Tuning a nanobody against ribonuclease VapC

We start with a 122-residue nanobody that sits on ribonuclease VapC from Thermococcaceae, mainly through CDR2 and CDR3.

The target: MKVYVDVNVLYYFLTANEEFGERARDLLERYSGNMITSALTVWQLYILFRRQKTKLNITDILLDLGIEVVPLTMEILRNAERCKKLDFDDALHYATMRAHGIRTILSNDKDFDKVDVERVF

The starting nanobody: QVQLVESGGGLVQAGGSLRLSCAASGSDLDFGPTGWYRQAPGKQRELVAVIAFGGFTRYADSVEGRSTISSDNAKNTVYLQLSSLKPEDTAVYYCNADLYRPGKILDAKNYWGQGTQVTVSS

Backbone model:
């Protein structure tokens, strides 16, 4: 029942992206209470927001959204290194999904179509 | 019970500046994505500026370089600074925002303010 939330969906929602912001909001509402992401995602959001004057507390926002954040472990890192179909950032997300038995990802990144997950966007 | 209230409009000479304010009633509500829109007589309402989480901003081409949208969380207010005003900027300016209780971002509701008139004389 849990779904994995990719960074692009969170970014579209948080920035109120003109094209994808409402779609991202609808996905987060649809899967509310059943969402998981990686500590990597938190880092990626911090990098994406690094030039903003107002410090954004990413962890508080993810808690408010009801998204569980799971650690980036040595096992996940090693499994990501073995994944040849994805670049390393995407491979980390995929390896995290595998470690938690999650088969569905909320993402606009079609590269996840290369692996055995259901991509929803 | 919950209302967005715009202020700061008025009559200003071309080349002048104004700061518009949008305040939310309700002591516990935070601003989500917030936009300023304007509607001139006989025209459709158009976007002027948006501020989103983290201070991300977008501006309509017509005001790019002449406007700044900002927020002050301590005062629970969103501002639109307009400068180098032109007669074409004459319109009623509206605030539109999602408001939510802390911890309840997905329960946000969208509100429109009543509008504030900006008139730019040549």
């Amino acid at each position: 029942m849990k779904v994995y939330v990719d960074v692009n969906v969170l970014y579209y929602f948080l920035t109120a992206n003109e094209e994808f912001g409402e779609r991202a909001r609808d996905l987060l509402e649809r899967y509310s209470g059943n969402m998981i992401t990686s500590a990597l995602t938190v880092w990626q959001l911090y990098i994406l927001f690094r030039r903003q004057k107002t410090k954004l507390n990413i962890t508080d926002i993810l808690l408010d959204l009801g998204i569980e954040v799971v650690p980036l472990t040595m096992e996940i890192l090693r499994n990501a290194e073995r994944c040849k179909k994805l670049d390393f950032d995407d491979a980390l997300h995929y390896a995290t999904m595998r470690a938690h038995g999650i088969r569905t990802i909320l993402s606009n990144d079609k590269d996840f179509d290369k692996v055995d997950v259901e991509r929803v966007f | 019970q919950v209302q967005l209230v715009e202020s700061g409009g008025g009559l200003v000479q071309a080349g002048g500046s104004l700061r518009l304010s949008c305040a939310a009633s309700g002591s516990d509500l935070d601003f989500g994505p917030t936009g300023w829109y304007r509607q001139a007589p006989g025209k459709q309402r158009e976007l002027v500026a948006v501020i989103a989480f983290g201070g991300f901003t977008r501006y309509a081409d017509s005001v790019e370089g002449r406007s700044t949208i900002s927020s002050d969380n301590a005062k629970n207010t969103v501002y639109l600074q307009l400068s180098s005003l032109k007669p074409e900027d004459t319109a009623v300016y509206y605030c539109n925002a999602d408001l939510y209780r802390p911890g309840k971002i997905l329960d946000a509701k969208n509100y429109w303010g009543q509008g504030t008139q900006v008139t730019v004389s040549s």

Numbering runs sequentially along each chain, without an antibody scheme. The structures are computed, as is every verdict on whether binding rises, falls or holds; nothing is measured.

In CDR2, F53 lies against target F13 and L14, with a backbone hydrogen bond to the latter. A52 and F56 rest on target T15, and R58 bonds to the backbone of target A16, which P33 of CDR1 also touches. In CDR3, I105 and L106 meet a largely hydrophobic surface including target F13, L28 and L65. Each step mutates the best nanobody so far, the incumbent.

We begin with G55Y+F56L. G55 only grazes target Q52, while F56 leans on target T15. The variant is predicted to bind worse than the incumbent. No reliable pose emerges, so we cannot tell whether the added ring or the lost one is responsible.

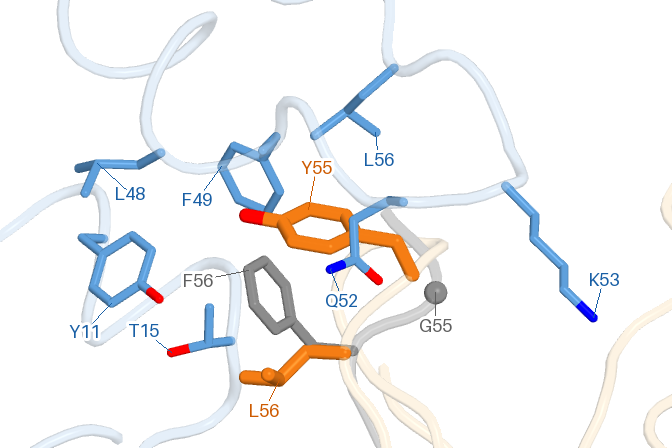
G55Y+F56L laid onto the earlier pose near target T15, F49 and Q52, with old side chains gray, new ones orange and target residues blue. Dashes in these pictures mark polar contacts in a single prediction; the text goes by what most predictions agree on, which may be fewer bonds.

Next comes G54T+F56T, replacing that same phenylalanine and a glycine that brushes target Q52, T54 and L56. In silico, the pair should lower affinity. Again the pose is uncertain; losing the aromatic ring is a possible cause, shared with the previous step.

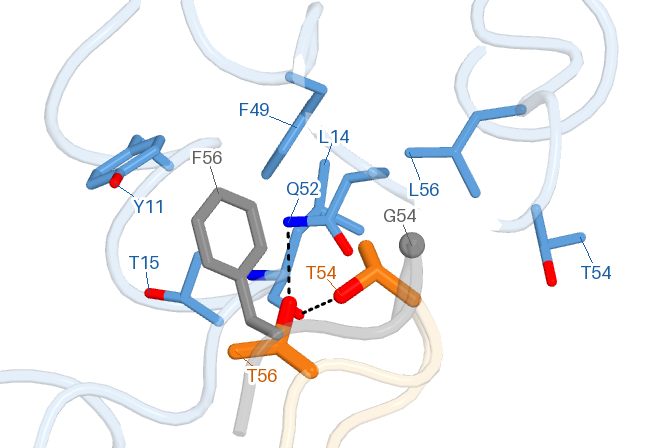
G54T+F56T near target T15, F49 and L56.

Now take G55D+G103R. G55 is hardly engaged, and G103 makes a backbone hydrogen bond to target D64. Once these mutations are made, the modelled interaction is strengthened, and we have a new incumbent. D55 touches and hydrogen-bonds to target T54, while R103 only skims target D64. The new bond may help, as may a positive charge near an acid, but we cannot divide the credit.

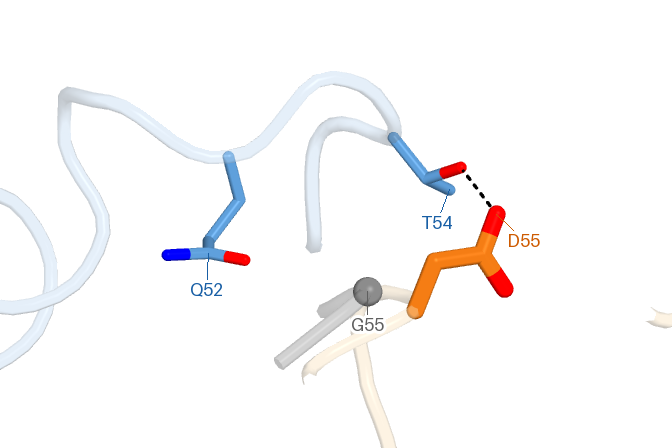
G55D beside target Q52 and T54.

G54D puts an acid in place of the glycine loosely touching target Q52, T54 and L56. Its predicted effect on binding is detrimental. There is no dependable pose, but a carboxylate would plausibly be uncomfortable beside target F49 and L56.

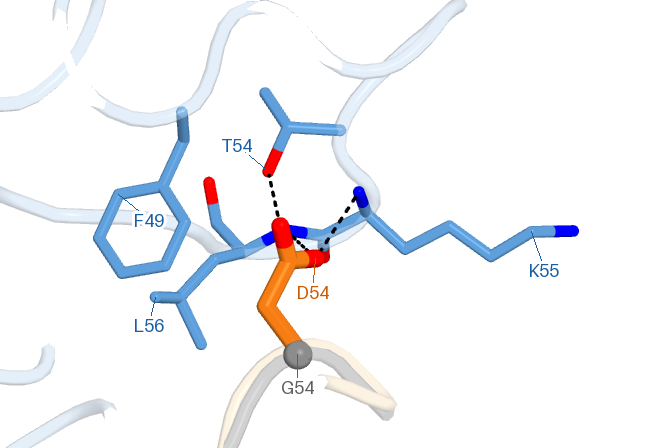
G54D near target F49, T54, K55 and L56.

In F53W+D55S+R103K, we replace the ring on target F13 and L14, the aspartate bonded to target T54, and the arginine near target D64. The prediction is strongly unfavorable. Tryptophan may be too bulky here, though without a trustworthy pose no single mutation can be blamed.

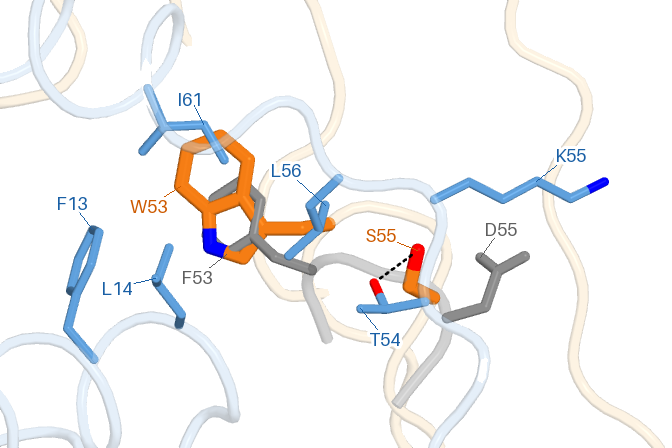
F53W+D55S near target F13, L14 and T54.

G54L returns to the glycine at the edge of target Q52, T54 and L56. With this mutation, the modelled complex seems far more tightly bound, and it becomes the incumbent. The leucine nestles against target F49, L56 and I61. Covering that hydrophobic patch apparently more than pays for the hydrogen bond that D55 loses to target T54.

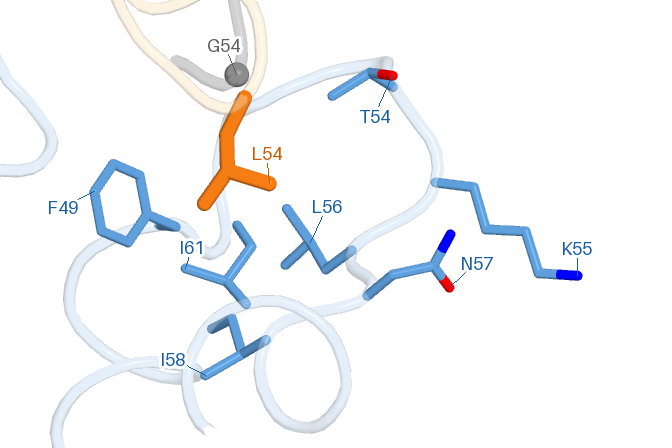
G54L among target F49, L56 and I61.

L54F+L106T+A108I changes that leucine, along with L106, which rests on target F13, L28 and L65, and A108, whose backbone bonds to target R25. Against the incumbent, predicted binding is worse. The pose shifts: F54 spreads over the patch and I108 finds target F13 and E29, but T106 merely grazes target S32, and I105 loses its packing. The new contacts probably cannot replace CDR3's original hydrophobic grip.

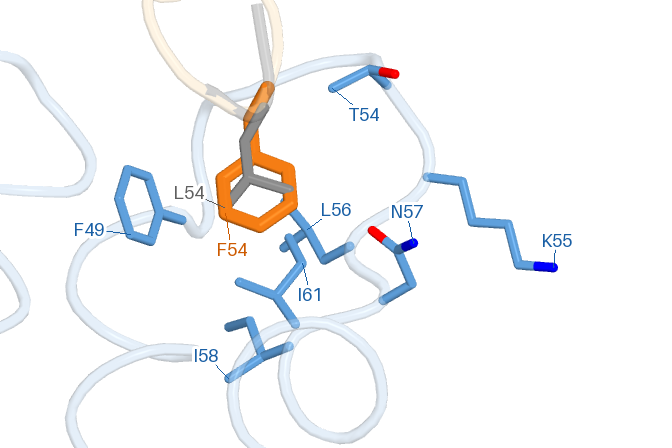
L54F near target F49, L56, I58 and I61.

L54A shortens the side chain lying on target F49, L56 and I61. In silico, it should lower affinity sharply. Alanine still touches the first two, and D55 regains its bond to target T54. Evidently that bond is little compensation, and a methyl group is probably too small to cover the patch.

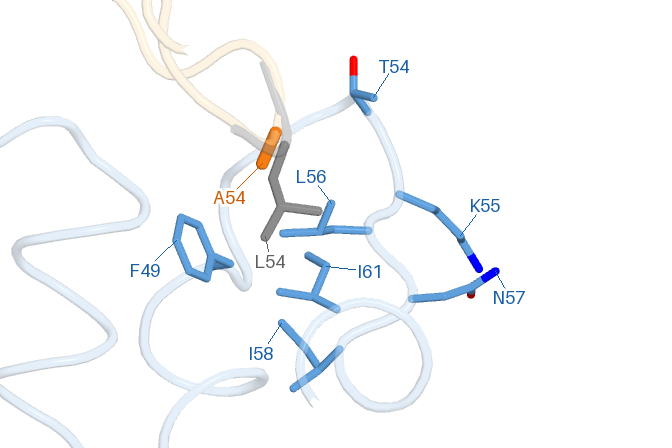
L54A facing target F49, L56 and I61.

F56W enlarges a ring that now contacts target T15 and F49. Once it is made, the computed interaction is about the same, and the incumbent stays. Tryptophan keeps the same partners, suggesting that there is room for the larger ring but little reward.

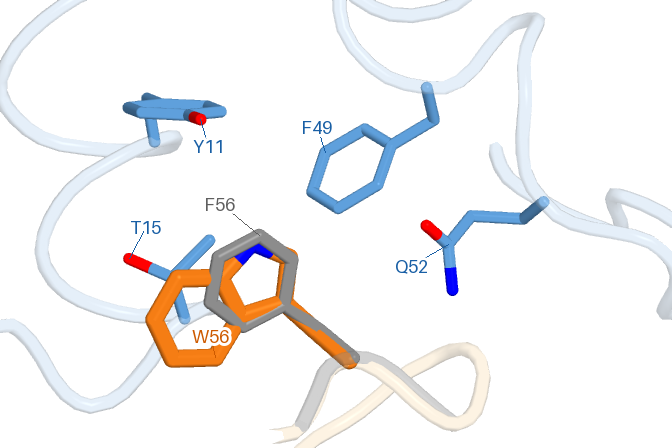
F56W beside target Y11, T15, F49 and Q52.

Now consider F53Y+L54V+R101P. F53 sits on target F13 and L14, L54 occupies the hydrophobic patch, and R101 has no lasting target contact. The predicted effect is favorable, so all three go into the incumbent. Y53 keeps the old contacts, and P101 stays clear of the target. V54 touches target F49 and T54 and forms a backbone-to-backbone hydrogen bond with target K55, while R58 gains a bond to the backbone of target T15. CDR2 may be better seated, although no mutation is tested alone.

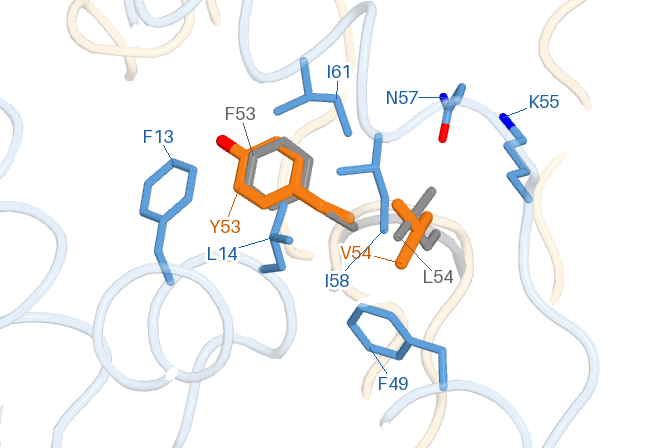
F53Y+L54V near target F13, L14, F49 and K55.

R103N replaces an arginine that by now rests against target D64. For binding, the prediction is unfavorable. Asparagine scarcely reaches that acid, so arginine's length, its charge or both probably matter.

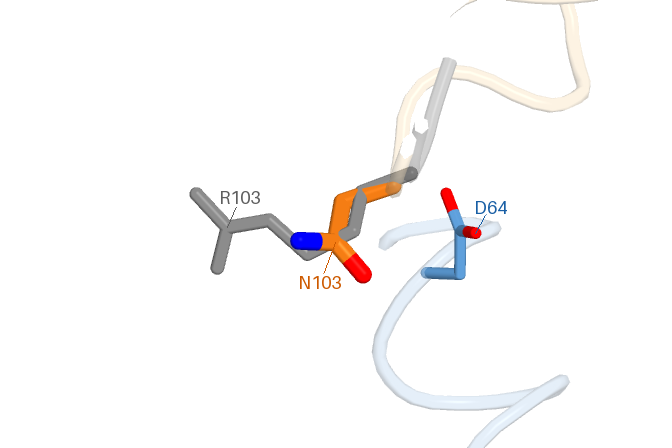
R103N near target D64.

V54Y+R58N alters the valine held against target F49, T54 and K55, and the arginine bonded to the backbone of target T15 and A16. With these, the modelled complex seems much more loosely bound. Y54 meets target L14, L56 and I61 but gives up the backbone bond, and N58 makes no stable contact. Both losses could contribute.

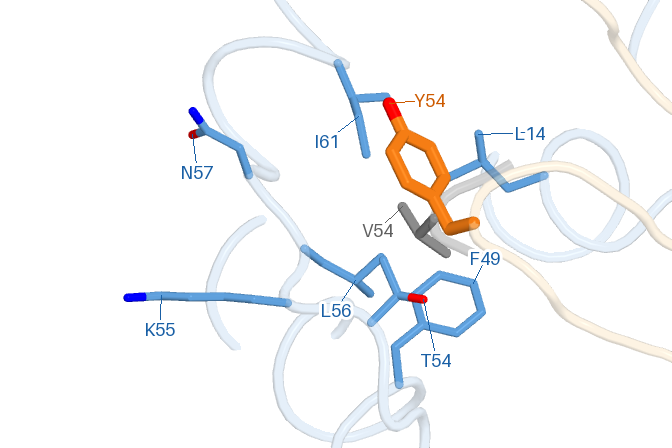
V54Y near target L14, F49, K55, L56 and I61.

V54Y+R103G changes the same valine, this time with the arginine on target D64. Compared with the incumbent, computed binding is worse. Y54 hydrogen-bonds to target Q52, N57 and I58, yet loses the bond to target K55. F56 leaves target F49, R58 releases target T15, and G103 hardly touches target D64. The tyrosine may unsettle its neighbors, though removing the arginine could also explain the decline.

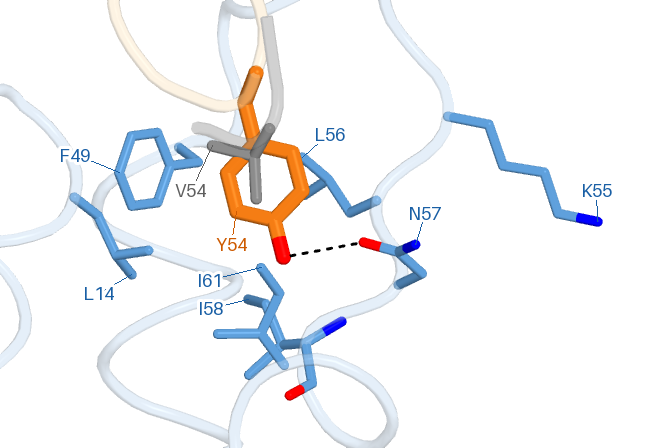
V54Y near target F49, L56, N57 and I58.

In D55G+I105M+A108S, the outgoing aspartate touches target K55, the isoleucine lies on target F13, D64 and L65, and the alanine's backbone bonds to target R25. In silico, these should lower affinity substantially. M105 trades target F13 for I61, G55 is barely engaged, and R58 loses target T15. New hydrogen bonds, from M105 to target D64 and from S108 to target R25, seem unable to offset those losses.

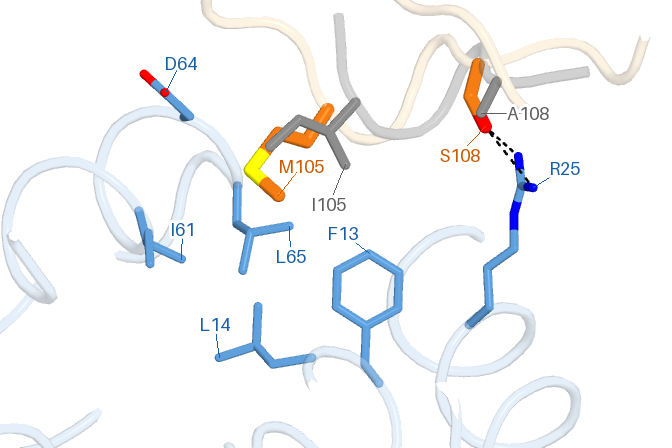
I105M+A108S near target F13, R25, I61, D64 and L65.

D107E lengthens an acid that only brushes target R25. Once it is made, predicted binding is essentially preserved, and we keep the incumbent. The glutamate finds no steady partner, suggesting a peripheral position. R58 again loses its bond to target T15, so that bond alone seems dispensable.

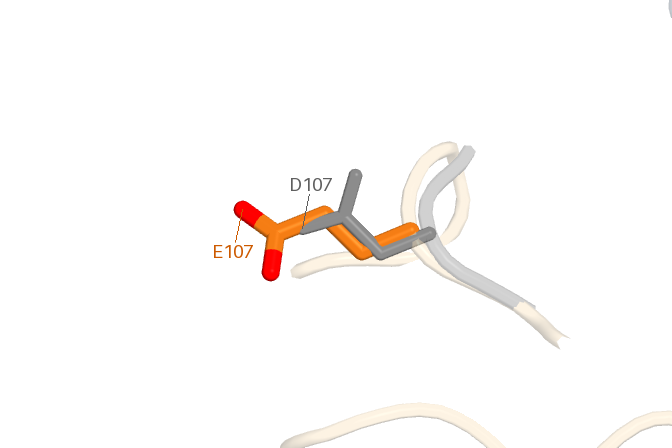
D107E, with no target residue close enough to be drawn.

F56V+R103S+L106D replaces the ring on target T15, F49 and Q52, the arginine on target D64, and the leucine on target L28 and L65. The computed effect is severely detrimental. No convincing pose remains. Shrinking two contact residues while bringing a charge to a hydrophobic surface could explain it.

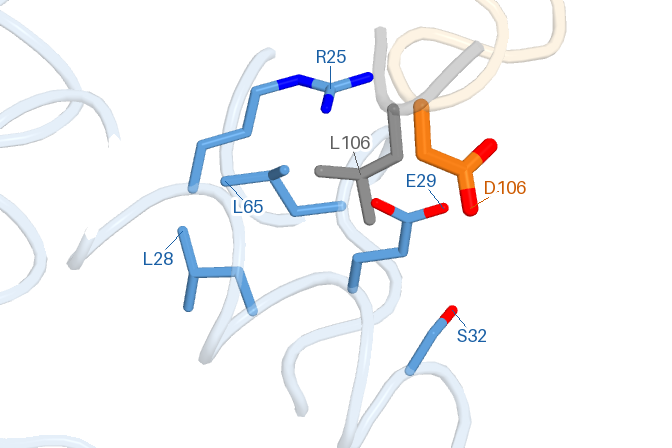
L106D laid onto the earlier pose near target R25, L28, E29 and L65.

The overall best design therefore carries F53Y+G54V+G55D+R101P+G103R. It is predicted to bind far better than the start, with a confidently modelled interface.

Its sequence: QVQLVESGGGLVQAGGSLRLSCAASGSDLDFGPTGWYRQAPGKQRELVAVIAYVDFTRYADSVEGRSTISSDNAKNTVYLQLSSLKPEDTAVYYCNADLYPPRKILDAKNYWGQGTQVTVSS

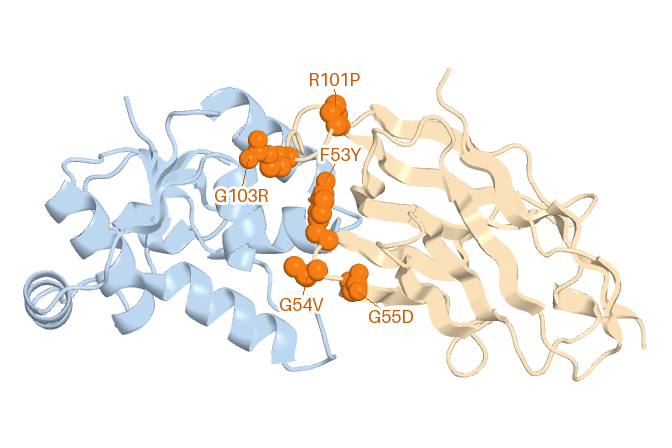
The whole final complex, with the target pale blue, the nanobody pale orange and side chains that differ from the start as orange spheres.

So what does this target want? The predictions most clearly favor a medium-sized hydrophobic side chain at nanobody position 54, facing target F49: leucine, or valine alongside Y53 and P101. Glycine, alanine and aspartate fare worse there, as do the combinations carrying threonine or a ring.

Around it, they favor phenylalanine or tyrosine at nanobody position 53 on target F13 and L14, and phenylalanine or tryptophan at 56 on target T15 and F49. They favor arginine at 103 beside target D64 and, on evidence from combined mutations only, keeping D55, R58 on the target's backbone, and the aliphatic I105 and L106 against target F13, L28 and L65. They argue against shrinking these side chains, putting charge on the hydrophobic patches, or trading hydrophobic packing for an extra hydrogen bond.